Target, a lysozyme from Sphingomonadaceae: MAASKKTLAGVLGSAALAALTMAGLTSWEGKRNVAYRDIVGIVTACRGTTKGVEMGRVYTDAQCDAMDSASAIEHAEGVRRCTPALTGNQLVAAVLLTYNIGVGRVGGGGYCGSTAARRFNAGDLRGGCEAFRLWNRAGGRVVQGLVNRREYERRLCLTGL

Starting binder, a 67-residue minibinder: MKAKLLSLETYTSGFEEWLAFQVEYTDKKGKIKKEFWNLPYDYLMEYRDEDDTLEEAIIKRVKEVLQ

Predicted starting complex, target first:
């Protein structure tokens, strides 16, 4: 039996949530069709895809679209795995956060090990959203760009609460 | 190691200003490499020493990462 194809809308529950997610990624993830190094030297392409990316390659817009979609689905599935009751704007905001901090696992780093995930799982949606602010450092220092991104994600998360 | 900036482009994507640039450097085996980099301006400025020019900040960051 052939496996069903996943879509971002299917994983998130609506086309509107998928559109909101892709708008957020467009706002905070730069796009380059040429493989490049990010600020910590990770080989990257398109809107932040690192898996399978080869330095020196150029990816078409169609390739980037497919890679970006696959990456968004993977992150959304990771968020749903560790915060399964999360829906709506809170789910979208968590996916955007997870793009930056990684999915991780419970008891470890990343989103699944975060204070935000713990609070969501305890039913504390506002406290979960507020905990996004904790993720504002790189190299041991507060980074203003991360503060700005976290505020966007936090406000999205709080919308409708 | 030796590194020099070959090109630098700034652009806006969403709410952030970005730096896209190409660096030429000599790797640990002595081979000359040319690589593209892409990163947000504000993130680079958090690594910048107070008196650095933009180019100095770029080259320092590249050396720190690639060493």
């Amino acid at each position: 039996m052939a496996a069903s194809k996943k879509t971002l809308a299917g994983v998130l529950g609506s086309a509107a949530l998928a559109a909101l997610t892709m708008a957020g990624l467009t706002s905070w993830e730069g796009k380059r069709n040429v493989a490049y190094r990010d600020i910590v030297g990770i080989v990257t392409a398109c809107r932040g895809t690192t898996k399978g990316v080869e330095m020196g390659r150029v990816y078409t817009d169609a390739q980037c679209d497919a890679m970006d979609s696959a990456s968004a689905i993977e992150h959304a599935e990771g968020v749903r795995r560790c915060t399964p009751a999360l829906t709506g704007n809170q789910l979208v905001a968590a996916v955007l956060l997870t793009y930056n901090i990684g999915v991780g696992r419970v008891g470890g780093g990343g989103y699944c090990g975060s204070t935000a995930a713990r609070r969501f799982n305890a039913g504390d949606l506002r406290g979960g959203c507020e905990a996004f602010r904790l993720w504002n450092r790189a190299g041991g220092r507060v980074v203003q760009g991360l503060v700005n991104r976290r505020e966007y994600e936090r406000r999205l998360c709080l919308t409708g609460l | 190691m030796k590194a020099k900036l070959l090109s630098l482009e700034t652009y806006t994507s969403g709410f952030e200003e970005w730096l896209a640039f190409q660096v030429e450097y000599t790797d640990k085996k002595g081979k000359i490499k040319k690589e593209f980099w892409n990163l947000p301006y504000d993130y680079l400025m958090e690594y910048r020493d107070e008196d650095d020019t933009l180019e100095e900040a770029i080259i320092k960051r590249v050396k720190e990462v690639l060493q």

The site on the target includes a stretch from Ser27 to Arg32, a strand and loop running from Tyr36 to Gly41, nearby Met55, and a patch between Ala138 and Leu146. The binder faces it with three strands and two helices.

Every structure and outcome here is a computed prediction, not an experimental measurement. Each variant is compared with the template, the best design up to that point.

## Variant 1

What does W37D, in the binder's third strand, do?

Result: It is predicted to be deleterious. Binder Trp37 lies against target Arg37 and Asp38, and with aspartate there the complex cannot be modelled reliably. The substitution removes a broad packing surface and probably brings a negative charge near target Asp38.

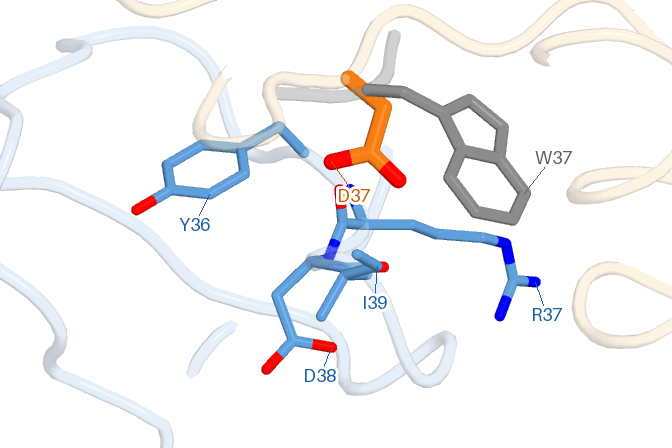
W37D on the template's pose, with the old side chain gray, the new one orange and target residues Tyr36, Arg37, Asp38 and Ile39 blue. Only one of the repeated predictions is pictured each time, with dashes for its possible hydrogen bonds; a bond that most other predictions lack is treated as absent in the text.

## Variant 2

How does Y47N, in the first helix, fare?

Result: The substitution is predicted to be neutral. Binder Tyr47 rests on target Ile39, whereas asparagine makes no lasting contact. Binder Pro40 and Tyr43 now reach Ile39, which may compensate. Elsewhere, binder Phe15 loses its hold on target Ser27 and Tyr152, while Ser13 gains a hydrogen bond to the target's Gly30 backbone.

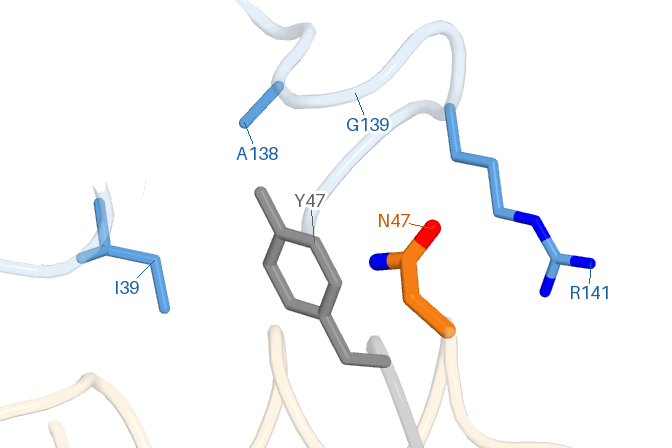
Y47N with target Ile39, Ala138, Gly139 and Arg141.

## Variant 3

What happens when E9R in the first strand is paired with Y47L?

Result: Together they are predicted to be harmless, with no gain either. The salt bridge from binder Glu9 to target Arg32 gives way to two neighboring positive charges. Binder Leu47 trades target Ile39 for Ala138 and Val143 and forms a backbone hydrogen bond to Arg141. These effects may cancel, or both may be small.

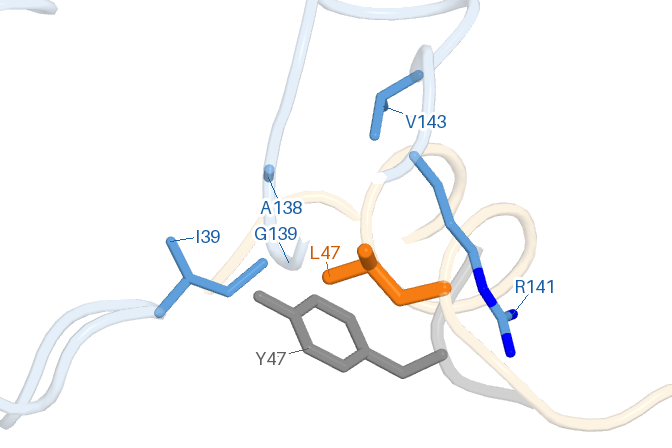
Y47L with target Ile39, Ala138, Gly139, Arg141 and Val143.

## Variant 4

How does S13T/R61F, in the first strand and second helix, compare?

Result: It ranks lower, and no dependable binding arrangement emerges. Binder Ser13 only grazes the target around Ser27 and Gly30, while Arg61 donates a hydrogen bond to the backbone of target Ile39. A phenylalanine side chain cannot do that, making R61F a plausible cause, though the added bulk of Thr13 could also matter.

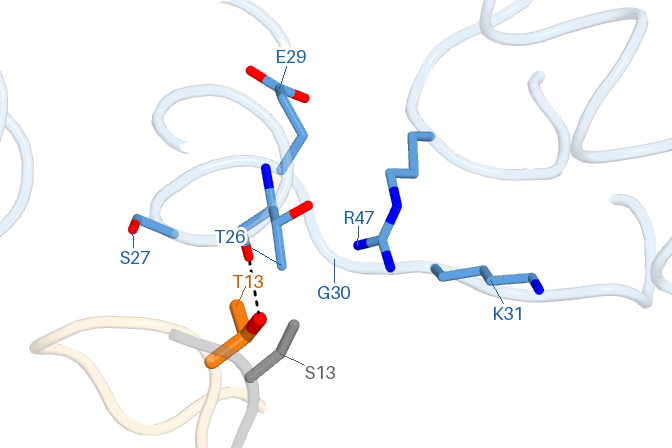
S13T with target Thr26, Ser27, Glu29, Gly30, Lys31 and Arg47.

## Variant 5

What is the effect of F36Y/E46K, in the third strand and first helix?

Result: This variant is expected to be a weaker binder, and its placement is uncertain. Binder Phe36 sits against target Val34 and Tyr36, while Glu46 touches Val143 and bonds through its backbone to Arg141. The added hydroxyl may fit poorly, or lysine may be repelled by Arg141; the pair cannot tell us which.

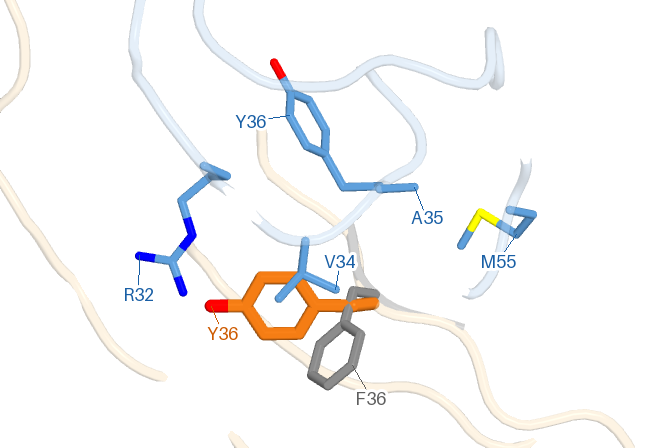
F36Y on the template's pose, with target Arg32, Val34, Tyr36 and Met55.

## Variant 6

How does the third strand respond to E35T?

Result: The change is predicted to be harmful, leaving no reliable model of the complex. Binder Glu35 forms a salt bridge with target Arg37 and lies against Met55. Threonine is shorter and uncharged, so the lost charge pairing is a likely explanation.

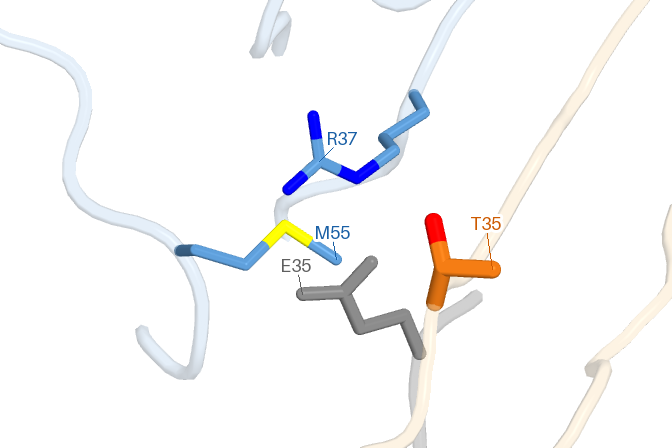
E35T on the template's pose, with target Arg37 and Met55.

## Variant 7

What about E35M, together with E16A in the second strand?

Result: The pair ranks lower, again without a trustworthy placement. Methionine has the length of binder Glu35 but no charge to offer target Arg37, which fits the inference from E35T. However, Ala16 also removes most of a side chain that leans on target Trp28, so either could be responsible.

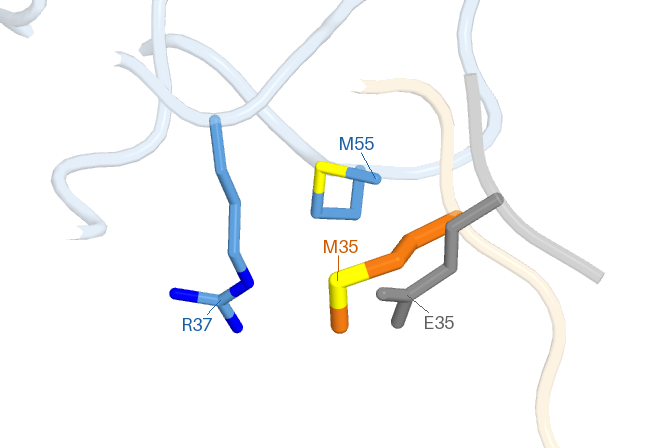
E35M with target Arg37 and Met55.

## Variant 8

What follows from E9P/F15M, in the first strand and the loop after it?

Result: A weaker binder is expected, and the model cannot position it with confidence. Proline removes binder Glu9's salt bridge to target Arg32 and may distort the strand. Methionine replaces the ring of Phe15, which touches target Ser27, Trp28 and Tyr152. Neither change is tested alone.

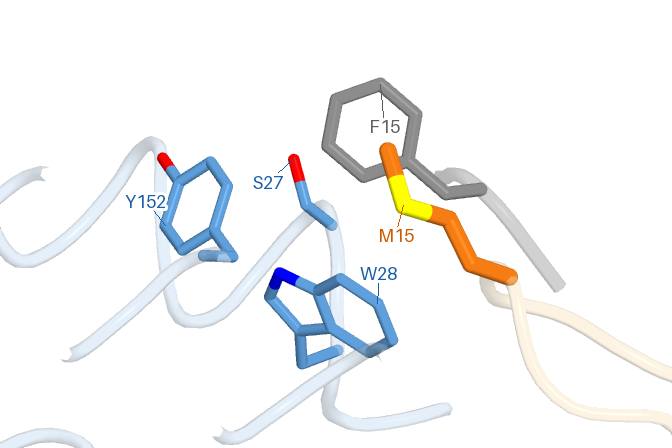
F15M with target Ser27, Trp28 and Tyr152.

## Variant 9

Where does V65I, in the second helix, rank?

Result: It ranks lower, with no convincing bound structure. Binder Val65 meets target Val40 in a small hydrophobic contact. Isoleucine adds just one carbon, so space may be tight, but the contacts do not establish why so modest a change matters.

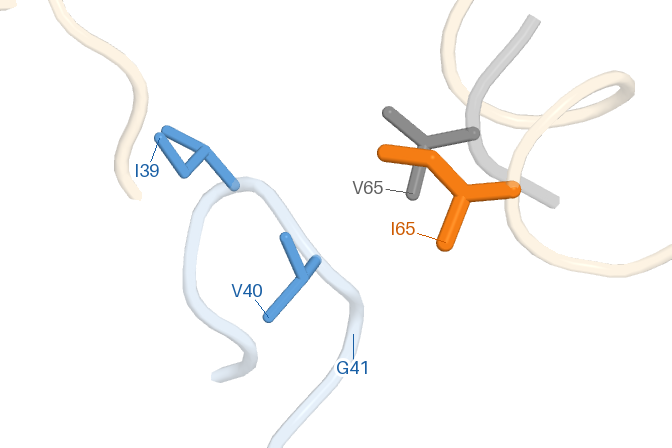
V65I with target Ile39, Val40 and Gly41.

## Variant 10

What does F36P do in the third strand?

Result: It is predicted to be beneficial. Binder Pro36 keeps the contact with target Tyr36 and the backbone hydrogen bond to Arg37, while exchanging Val34 for Met55. Binder Trp37 also reaches target Gly41. Proline often disrupts strands, but here its rigid ring may hold the backbone in a shape suited to pairing. F36P enters the template.

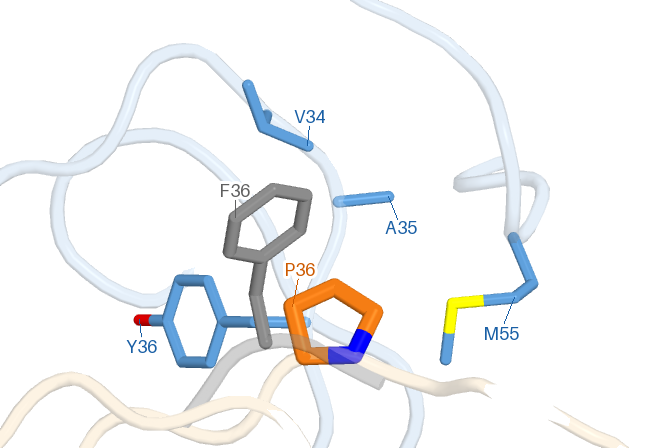
F36P with target Val34, Ala35, Tyr36 and Met55.

## Variant 11

How does E16Q, in the second strand, compare?

Result: The variant is expected to be a stronger binder. Like glutamate, binder Gln16 lies against target Trp28, but it adds a hydrogen bond to that residue's backbone. The likely reason is that an amide can donate to a backbone carbonyl, which a charged carboxylate cannot. E16Q is carried forward.

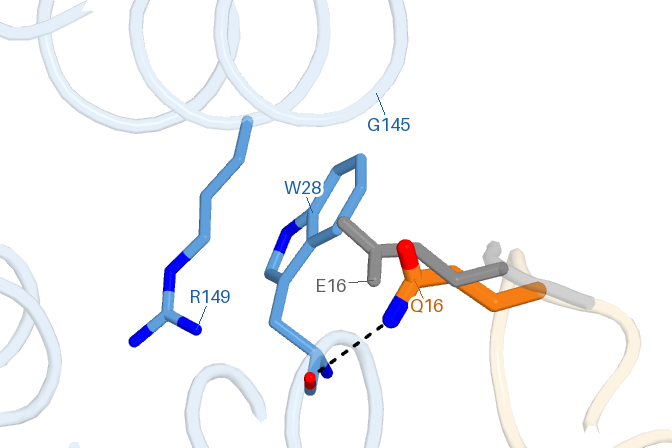
E16Q with target Trp28, Gly145 and Arg149.

## Variant 12

What happens with methionine at two positions, Q16M/V65M?

Result: The combination is predicted to be deleterious. Binder Met16 still touches target Trp28, and Met65 still touches Val40, but the hydrogen bond to the Trp28 backbone is gone. That loss could explain the outcome, although a larger residue at binder position 65 also ranked lower in V65I.

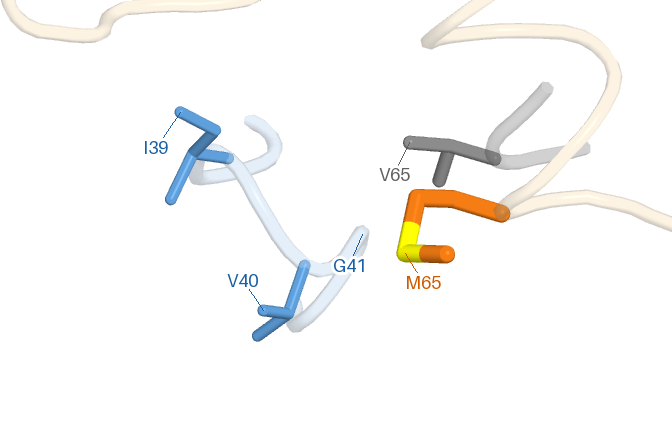
V65M with target Ile39, Val40 and Gly41.

## Variant 13

What is the effect of E46A in the first helix?

Result: It ranks far higher. Binder Ala46 keeps the backbone hydrogen bond to target Arg141 and touches Ala138 in place of Val143. Binder Asp42 gains a hydrogen bond to the target's Gly145 backbone and Tyr47 reaches Gly139, while Tyr11 and Tyr43 lose contact with target Arg32 and Gly145, respectively. A small, helix-favoring side chain probably lets the helix settle more snugly. E46A joins the template.

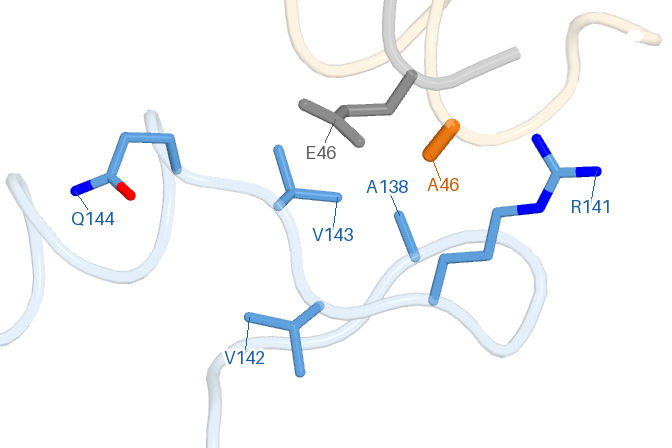
E46A with target Ala138, Arg141, Val143 and Gln144.

## Variant 14

How does T12P, in the first strand, fare?

Result: It is predicted to be neutral and is not kept. Neither threonine nor proline at binder position 12 makes steady contact with the target, which probably explains the tolerance.

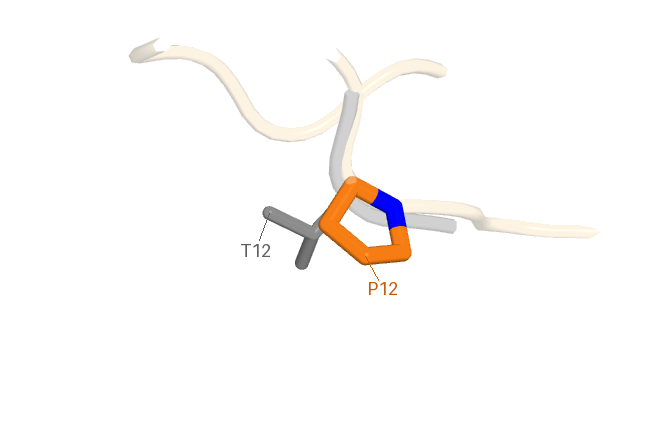
T12P, with no target residue near enough to be drawn.

## Variant 15

What does L66G do at the end of the second helix?

Result: The ranking is about the same, so leucine stays. Binder Leu66 touches target Arg37, and glycine gives up that contact. This packing at the end of the chain appears to contribute little.

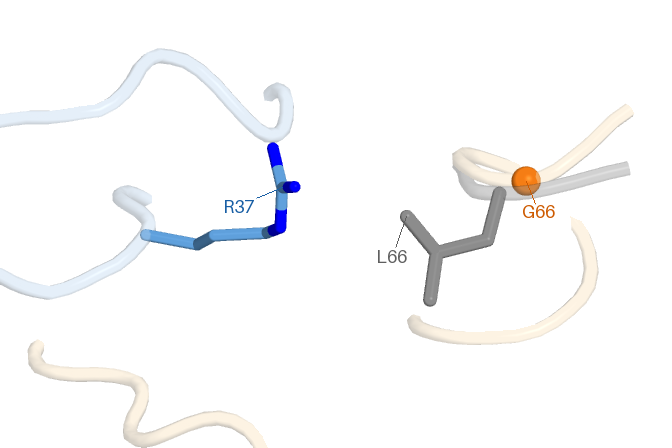
L66G with target Arg37.

## Variant 16

How does F15P/L44M, in a loop and the first helix, compare?

Result: The pair is predicted to be helpful. Binder Pro15 stays against target Ser27 and Trp28, but loses the Tyr152 contact and the backbone hydrogen bond to Ser27. Binder Gln16 now bonds to the Ser27 backbone, and Tyr11 to target Arg32, while Tyr43 leaves target Val143. Binder Met44 rests on target Ile39, as leucine did. Proline may stiffen the loop usefully, but the credit cannot be divided. Both substitutions are kept.

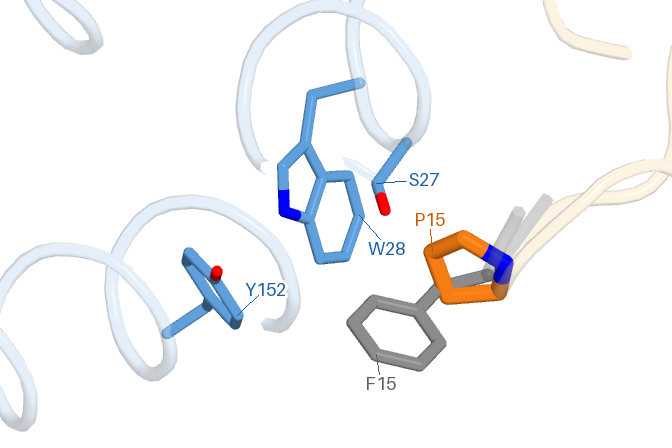
F15P with target Ser27, Trp28 and Tyr152.

## Variant 17

What follows from A46Y in the first helix?

Result: A much weaker binder is expected. Binder Tyr46 touches target Ala138, Gly139 and Val143, yet loses the backbone hydrogen bond to Arg141. Farther away, binder Gln16 loses its hydrogen bonds to target Ser27 and Trp28, and Tyr11 loses its bond to Arg32, merely resting against it. The bulky ring probably shifts the whole binder, consistent with alanine also outranking glutamate here.

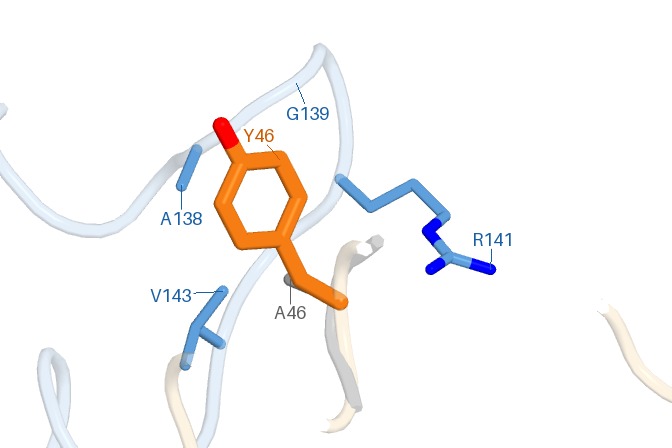
A46Y with target Ala138, Gly139, Arg141 and Val143.

## Variant 18

Where does M44W, in the same helix, rank?

Result: It ranks lower. Binder Met44 sits against target Ile39, whereas tryptophan only brushes it. Binder Tyr43 also loses Ile39, though Trp37 gains it. The large, rigid ring seems to fit less well than a flexible aliphatic chain.

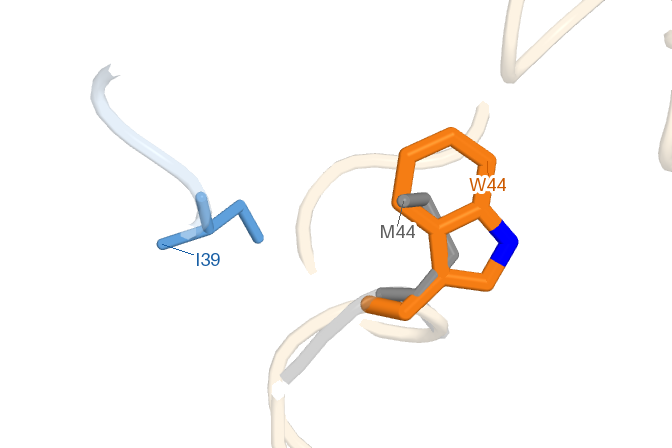
M44W with target Ile39.

## What the predictions favor

The best design is variant 16, carrying F15P/E16Q/F36P/L44M/E46A. It ranks far higher than the start, and its interface is predicted with confidence.

Final sequence: MKAKLLSLETYTSGPQEWLAFQVEYTDKKGKIKKEPWNLPYDYMMAYRDEDDTLEEAIIKRVKEVLQ

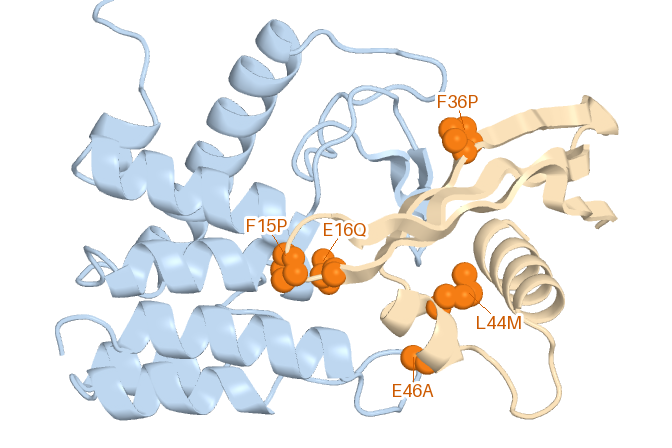
The final complex, with the target pale blue, the binder pale orange and the side chains that differ from the start as orange spheres.

At the center, the predictions favor a binder strand whose residues 36 and 38 form backbone hydrogen bonds with target Arg37. Binder Glu35 supplies a negative charge for that arginine, Pro36 fits against target Tyr36 and Met55, and Trp37 covers target Arg37, Asp38 and Gly41.

Beside target Ala138 and Arg141, they favor a small side chain at binder position 46, where alanine gives the largest gain. Near target Ser27 and Trp28, they favor a hydrogen-bond donor, glutamine, at binder position 16. Pro15 suits the adjoining loop, at least alongside Met44.

Target Ile39 is surrounded by hydrophobic binder side chains, including Leu39, Tyr43 and Met44, while binder Arg61 bonds to its backbone. Valine at binder position 65 is the preferred partner for target Val40 among those tried. Binder positions 12, 47 and 66 appear more forgiving, although position 47 is varied only in the starting design.

The predictions argue against removing the charge at binder position 35, putting aspartate at 37, placing a bulky ring at 44 or 46, and enlarging the side chain at 65.